Designing a nanobody against the SMI1/KNR4 family protein SUKH-1

The target was SUKH-1, an SMI1/KNR4 family protein from Pseudomonadota, and the sequence used may represent a single domain of it. Its binding site consisted of strands and adjoining loops, with an aspartate-rich stretch alongside hydrophobic and polar side chains.

Target sequence: MAEIIEFPDNFFGKHDRERVESFAGHEVAHGRATRWHWAKDDDDDDIFQLFAGGADEYLILSLSRDREQDAYCAHDGEGRHLVSGSLDHLMAEVDAYLTALHGEPPAS

Starting binder, a 115-residue nanobody (VHH): QLQLVESGGGLVQAGGSMRLSCAASRNIGLFSIGWHRQAPGKQRELVAKIFLSRTNYADSVKGRFTISRDNTKNTVYLQMNSLKVEDTAVYYCAAYDPITEETYWGQGTQVTVSS

Predicted complex (target, then binder):
Amino acid sequence: MAEIIEFPDNFFGKHDRERVESFAGHEVAHGRATRWHWAKDDDDDDIFQLFAGGADEYLILSLSRDREQDAYCAHDGEGRHLVSGSLDHLMAEVDAYLTALHGEPPAS
Amino acid sequence: QLQLVESGGGLVQAGGSMRLSCAASRNIGLFSIGWHRQAPGKQRELVAKIFLSRTNYADSVKGRFTISRDNTKNTVYLQMNSLKVEDTAVYYCAAYDPITEETYWGQGTQVTVSS
């Protein structure tokens, strides 16, 4: 009998974590970000953080999940809400946001 | 550094309503921010908090209290309805920065609910 593993509220599943990390790797490869990190808030809920800059790095994006709303959420480096929805929709909107932040069109 | 200043406390009759405000010295959108309370002789307990798009409430206040945020004013509010004598406490605003793992506290505001 398989053991049931309980996950914390507002977590990313393995598949979704891999998609987010692949996205972040692409942003680093294209120079729009320098580092990413998985963090926890004070409720032990997952936060994905994307940073830019060098020695004086700064946050440019936070991704989180709201299981009660069945949505993924994105916030900018000042905590302003950008978009909520499916992971596919969120990733497309976040890509547009990061491209606009750096003032360059996205690679096709 | 972040400074937090609470206001709105005072005396209210049981069954009444009151709104607390927490004004922050700078943008708080990246903080987990909310309210704790401490009654005499008791431990400080979380009442309500907001982080990004999520809110959390203590079971004892669910359905009666509502936390909200106005980012344009760097302010967090606690709307308290159907107040009970047991809600009497000093209410503190607190903010947690998940990047630095630092917590900031306000000075507190007294809420007294009389029967």
């Amino acid at each position: 009998m398989a053991e049931i593993i309980e996950f914390p509220d507002n977590f990313f599943g393995k598949h979704d974590r891999e998609r987010v990390e692949s996205f972040a790797g692409h942003e680093v490869a294209h120079g729009r970000a320098t580092r990413w990190h998985w963090a926890k808030d004070d409720d032990d809920d997952d936060i994905f953080q994307l940073f830019a800059g060098g020695a004086d790095e700064y946050l440019i994006l936070s991704l989180s999940r709201d299981r009660e709303q069945d949505a993924y959420c994105a916030h900018d480096g000042e905590g302003r809400h950008l978009v909520s929805g499916s992971l596919d929709h969120l990733m497309a909107e976040v890509d547009a946001y990061l491209t606009a932040l750096h003032g360059e069109p996205p690679a096709s | 550094q972040l400074q937090l200043v609470e206001s709105g406390g005072g005396l209210v009759q049981a069954g009444g309503s009151m709104r607390l405000s927490c004004a922050a010295s700078r943008n708080i959108g990246l903080f987990s921010i909310g309210w704790h309370r401490q009654a005499p002789g008791k431990q400080r307990e979380l009442v309500a908090k907001i982080f990004l798009s999520r809110t959390n409430y203590a079971d004892s206040v669910k359905g009666r209290f509502t936390i909200s945020r106005d980012n344009t004013k760097n302010t967090v509010y606690l709307q308290m309805n159907s107040l009970k004598v047991e809600d009497t406490a000093v209410y503190y605003c607190a903010a947690y920065d998940p990047i630095t793992e630092e917590t900031y506290w306000g000075q507190g505001t007294q809420v007294t609910v009389s029967s």

Residues were numbered sequentially along each chain, not by an antibody scheme. Nothing was measured at the bench: all structures and effects on binding were computed.

In the starting model, the binder's S32 (CDR1), K49, R54 and N56 (CDR2) made polar contacts with the target's cluster of D41, D42, D43 and D45. Binder F51 and Y96 lay against the same stretch, while binder L30 reached target L59, binder P98 met target I47, and binder L52 and S53 engaged target H75. Each variant was compared with the parent, meaning the best design up to that point, and a mutation was carried forward only if it improved the prediction.

Variant 1. K49N changed a CDR2 lysine that lay against target D42 and formed salt bridges with D42 and D43. The variant was predicted to bind worse. It could not be placed reliably on the target, so its contacts were unknown, but a short, neutral amide was probably a poor substitute for a positive charge between carboxylates.

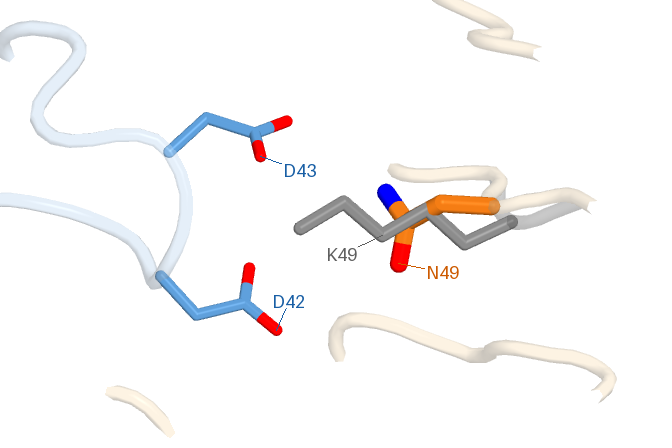
K49N, laid onto the parent's pose beside target D42 and D43, with the old side chain in gray, the new one in orange and target residues in blue. The close-ups each come from a single predicted structure, whose polar contacts are dashed; the text follows the consensus of the predictions, so the two can differ.

Variant 2. I99T replaced a CDR3 isoleucine that only grazed target Q49. Predicted affinity rose, and this variant became the parent. The threonine hydrogen-bonded to target Q49 and rested against target F51. It likely suited this mixed surface by offering a hydroxyl to the amide while keeping a methyl group for nonpolar contact.

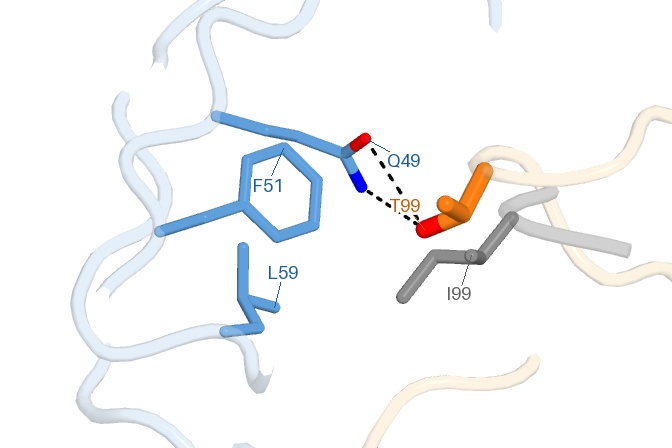
I99T with target Q49, F51 and L59.

Variant 3. K49H put histidine in place of the lysine paired with target D42 and D43. It underperformed badly in silico, and no dependable binding geometry emerged. Histidine is shorter than lysine and mostly uncharged at neutral pH, so it presumably could not sustain the salt bridges.

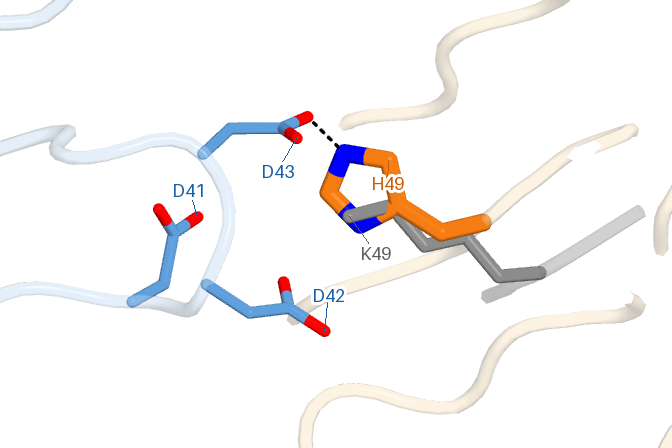
K49H beside target D41, D42 and D43.

Variant 4. R54K exchanged a CDR2 arginine that formed salt bridges with target D41 and D45 and a hydrogen bond to the backbone of target R65. Predicted affinity was essentially unchanged, and the parent kept arginine. Lysine preserved the salt bridges without the backbone bond, suggesting that charge was the main requirement here.

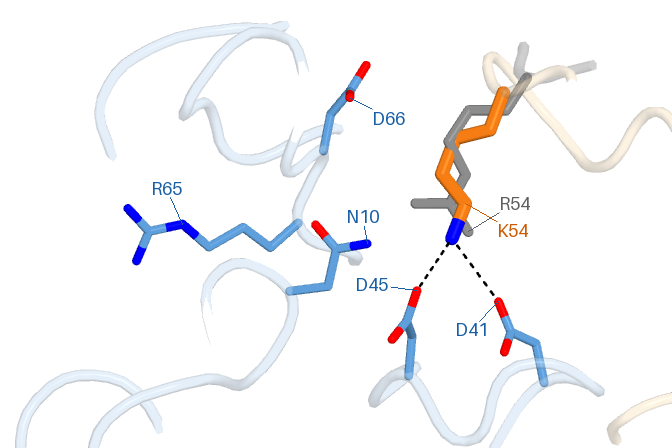
R54K among target N10, D41, D45, R65 and D66.

Variant 5. Y96N altered a CDR3 tyrosine that lay across target D41 and D42 and hydrogen-bonded to the backbone of target K40. The predicted effect was strongly negative. The modelled complex was too uncertain to interpret, but asparagine plausibly lacked both the ring's broad surface and the reach to meet that backbone.

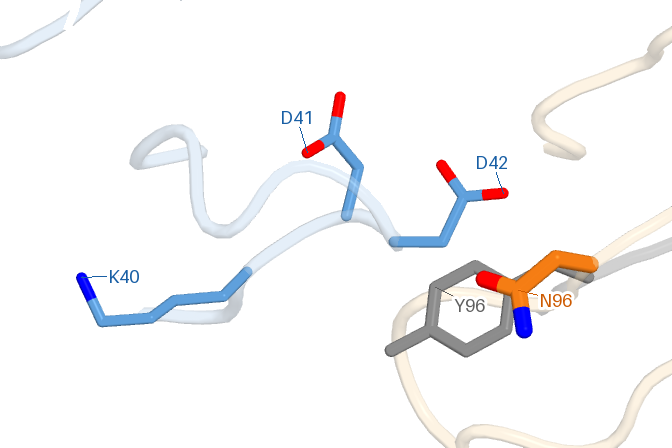
Y96N next to target K40, D41 and D42.

Variant 6. S32D substituted aspartate for the CDR1 serine that hydrogen-bonded to target D42. The mutation was computed to be highly unfavorable, and the binder's placement became uncertain. A likely cause was repulsion, since a hydrogen-bond donor had given way to a negative charge facing the target's aspartates.

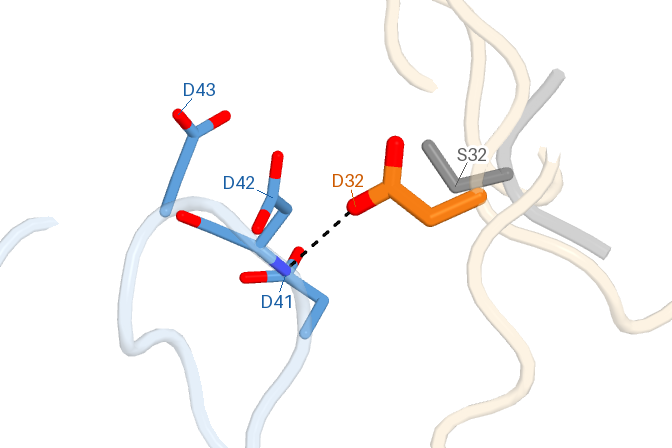
S32D with target D41, D42 and D43.

Variant 7. S32R placed arginine at the same serine, the partner of target D42. Predicted affinity fell sharply, with no trustworthy pose to inspect. Although the charge complemented the target, the long side chain may not have fitted the space that serine occupied.

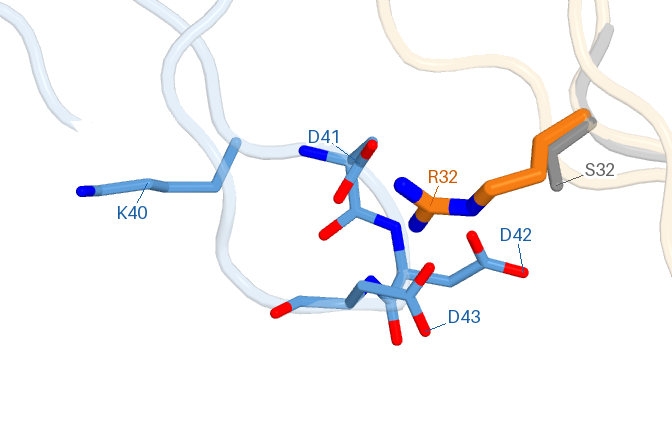
S32R, laid onto the parent's pose, near target K40, D41, D42 and D43.

Variant 8. R54Y introduced an aromatic ring where arginine engaged target D41, D45 and the R65 backbone. This variant was predicted to bind far worse, and its arrangement on the target was unresolved. Tyrosine could not supply the charge that lysine had preserved, and its rigid bulk may have added to the cost.

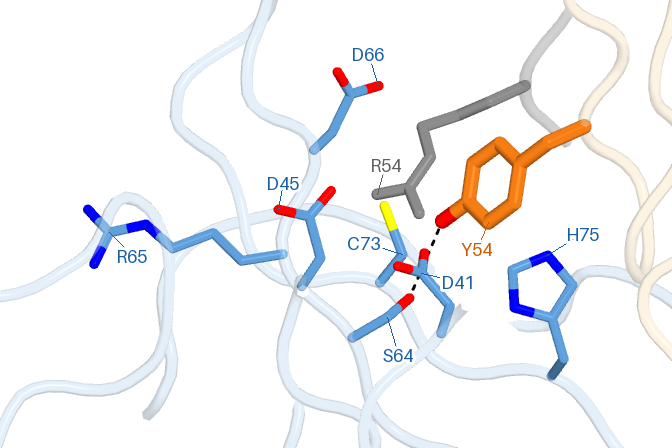
R54Y with nearby target residues, including D41, D45, R65 and D66.

Variant 9. R54N put a small amide at that position, again replacing the arginine that met target D41, D45 and R65. It underperformed the parent in silico. Asparagine kept the bond to the R65 backbone, and binder N56 gained hydrogen bonds to target D43 and R67, but the salt bridges from position 54 were gone. Neutral hydrogen bonds apparently could not make up for them.

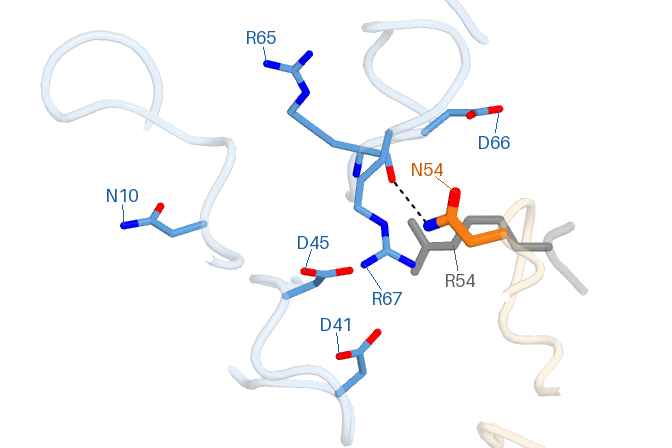
R54N amid target residues including D41, D45, R65 and R67.

Variant 10. N56K changed a CDR2 asparagine that made only glancing contact with target D43. The predicted effect was positive, and the mutation joined I99T in the parent. The lysine formed a salt bridge with D43, while binder R54 settled against target D66. Added length and positive charge probably turned a marginal contact into a useful one.

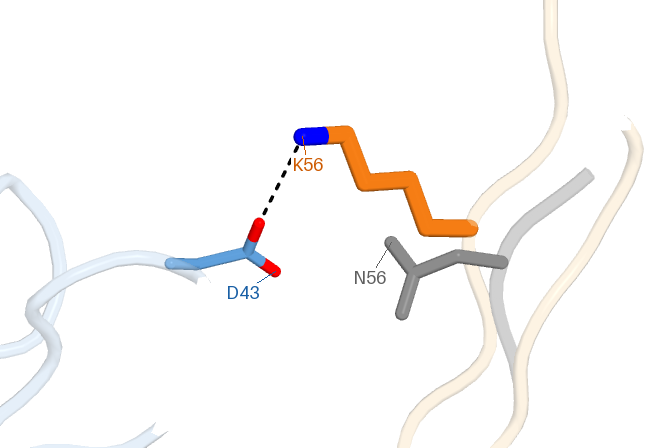
N56K beside target D43.

Variant 11. I28V shortened a CDR1 isoleucine that had no persistent contact with the target. The mutation was computed to be about neutral and was not kept. Valine made no lasting contact either, as might be expected of a conservative change outside the contact surface.

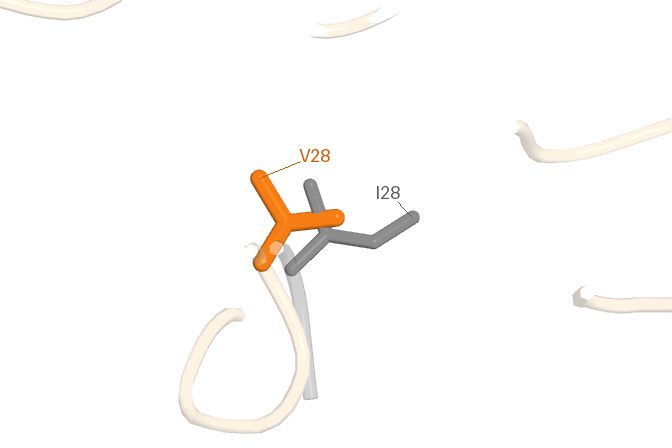
I28V, with no target residue near enough to be drawn.

Variant 12. K56S swapped the lysine now paired with target D43 for serine. Predicted affinity fell. Serine had no stable contact with the target, which supported the inference that the benefit of lysine came from reaching D43 with a positive charge.

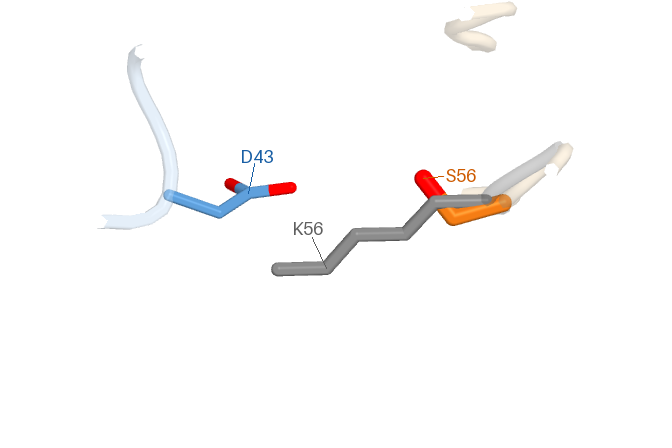
K56S next to target D43.

Variant 13. S32D was applied to the parent that now carried N56K, in which serine still hydrogen-bonded to target D42. The variant was again predicted to bind far worse and yielded no reliable pose. The extra lysine in CDR2 evidently did not offset an acid at this position.

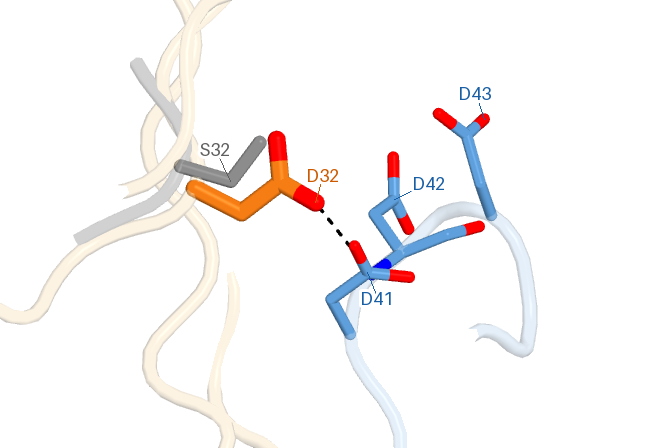
S32D shown against target D41, D42 and D43.

Variant 14. G29Q added a side chain to a CDR1 glycine that brushed the target loop at E78 and G79. The change was computed to be unfavorable. Glutamine lay against E78 and hydrogen-bonded to its backbone, and binder Y96 gained a bond to the target K40 backbone. However, binder L30 lost contact with target E78 and G79, and binder R54 lost its salt bridge to target D45. The local gain seemed to come at a greater cost elsewhere.

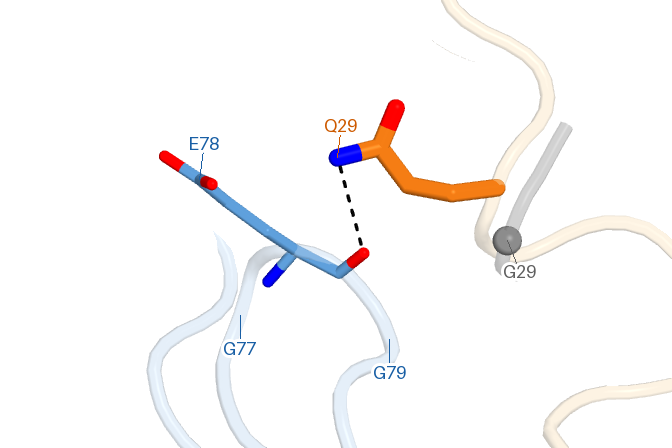
G29Q by target G77, E78 and G79.

Variant 15. P98Q replaced the CDR3 proline that rested on target I47. Predicted affinity dropped steeply. Glutamine lay against target D41 instead, and binder L30 lost touch with target G79. Proline may have provided both a nonpolar partner for the isoleucine and a restraint on the shape of CDR3.

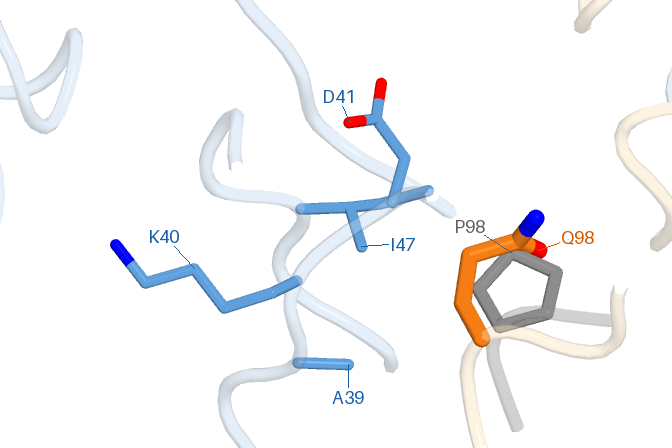
P98Q with target A39, K40, D41 and I47.

Variant 16. L30H changed the CDR1 leucine that contacted target L59, G77, E78 and G79. It outperformed the parent in silico and was carried forward. Histidine retained only the contact with L59; binder N27 came to rest on target E78, and binder P98 lost its contact with target I47. These shifts did not readily explain the gain.

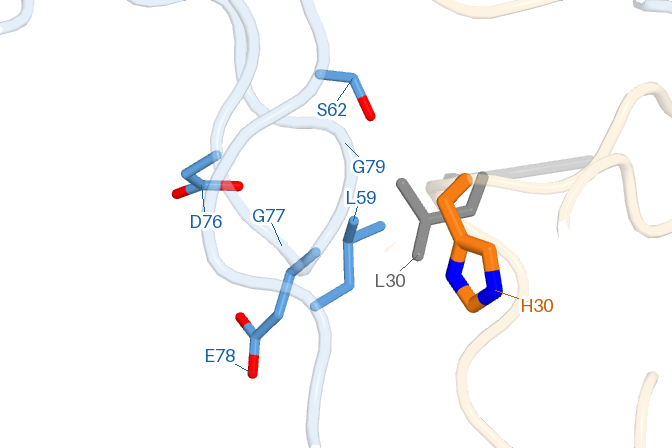
L30H near target residues including L59, G77, E78 and G79.

Variant 17. K49Q put glutamine in place of the binder lysine that lay against target D42 and paired with D42 and D43. The predicted effect was large and negative. The new side chain hydrogen-bonded to D42 but formed no salt bridge. Together with the asparagine and histidine variants, this pointed to a need for positive charge.

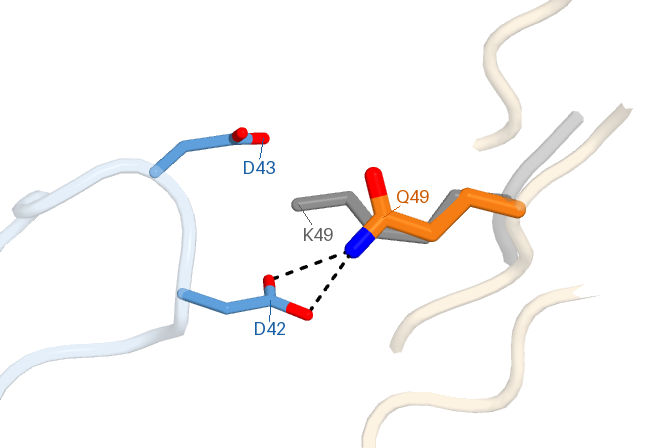
K49Q beside target D42 and D43.

Variant 18. S32Y exchanged the serine bonded to target D42 for tyrosine. The variant underperformed by a wide margin in silico and could not be positioned with confidence. Tyrosine retained a hydroxyl but carried it on a large ring, so, as with arginine, crowding was a plausible cause.

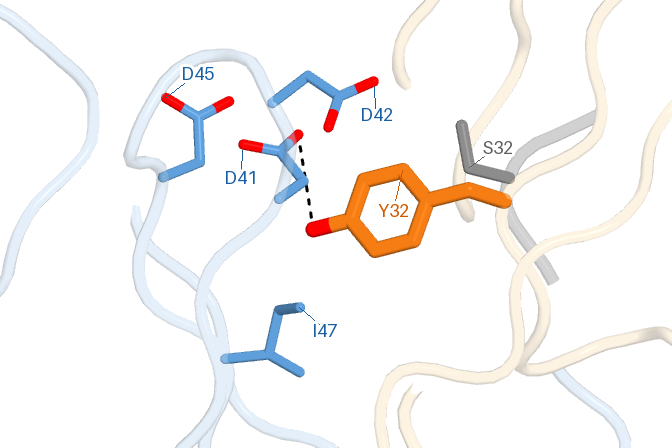
S32Y among target D41, D42, D45 and I47.

Variant 19. F51V reduced the size of the binder's CDR2 phenylalanine, which touched target D41 and I47. The variant was predicted to bind better and became the parent. Valine kept the contact with D41 but not I47, and binder P98 regained its place on I47. The smaller side chain may have let CDR3 settle against the target.

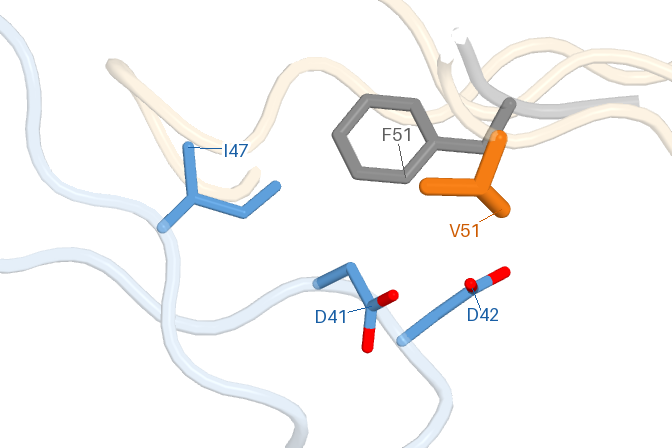
Binder mutation F51V with target D41, D42 and I47.

The best design overall was variant 19, which combined L30H, F51V, N56K and I99T. It was predicted to bind far better than the starting nanobody, and its interface was modelled with confidence.

Final sequence: QLQLVESGGGLVQAGGSMRLSCAASRNIGHFSIGWHRQAPGKQRELVAKIVLSRTKYADSVKGRFTISRDNTKNTVYLQMNSLKVEDTAVYYCAAYDPTTEETYWGQGTQVTVSS

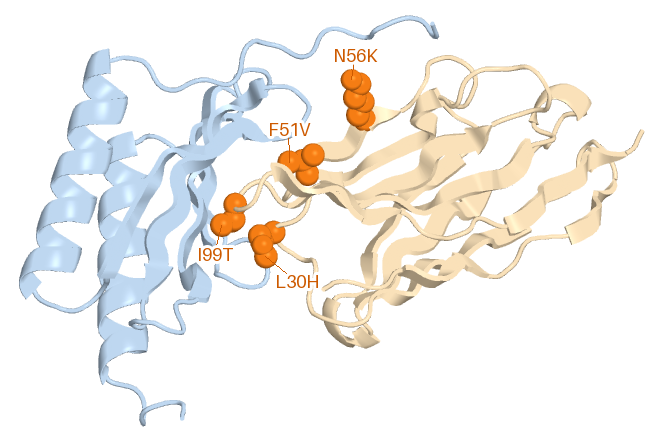
The whole final complex, with the target in pale blue, the binder in pale orange and the side chains that differ from the start as orange spheres.

Above all, the predictions favored long, positively charged side chains facing the target's aspartates: binder K49 for D42 and D43, arginine or lysine at position 54 for D41 and D45, and K56 for D43. Beside these, they favored a small hydrogen-bond donor, serine, at binder position 32 and the broad ring of Y96 across target D41 and D42.

Around that core, they favored proline at binder position 98 against target I47, and threonine at 99 for target Q49 and F51. Compact valine was preferred to phenylalanine at binder position 51, and histidine to leucine at 30, the latter for unclear reasons. Binder L52 and S53 contacted target H75 but were never varied.

The changes to avoid, according to the predictions, were removing the positive charge at binder positions 49, 54 or 56, placing an acidic or bulky residue at 32 (even a positive one), and replacing G29, Y96 or P98 with the amide side chains tried there.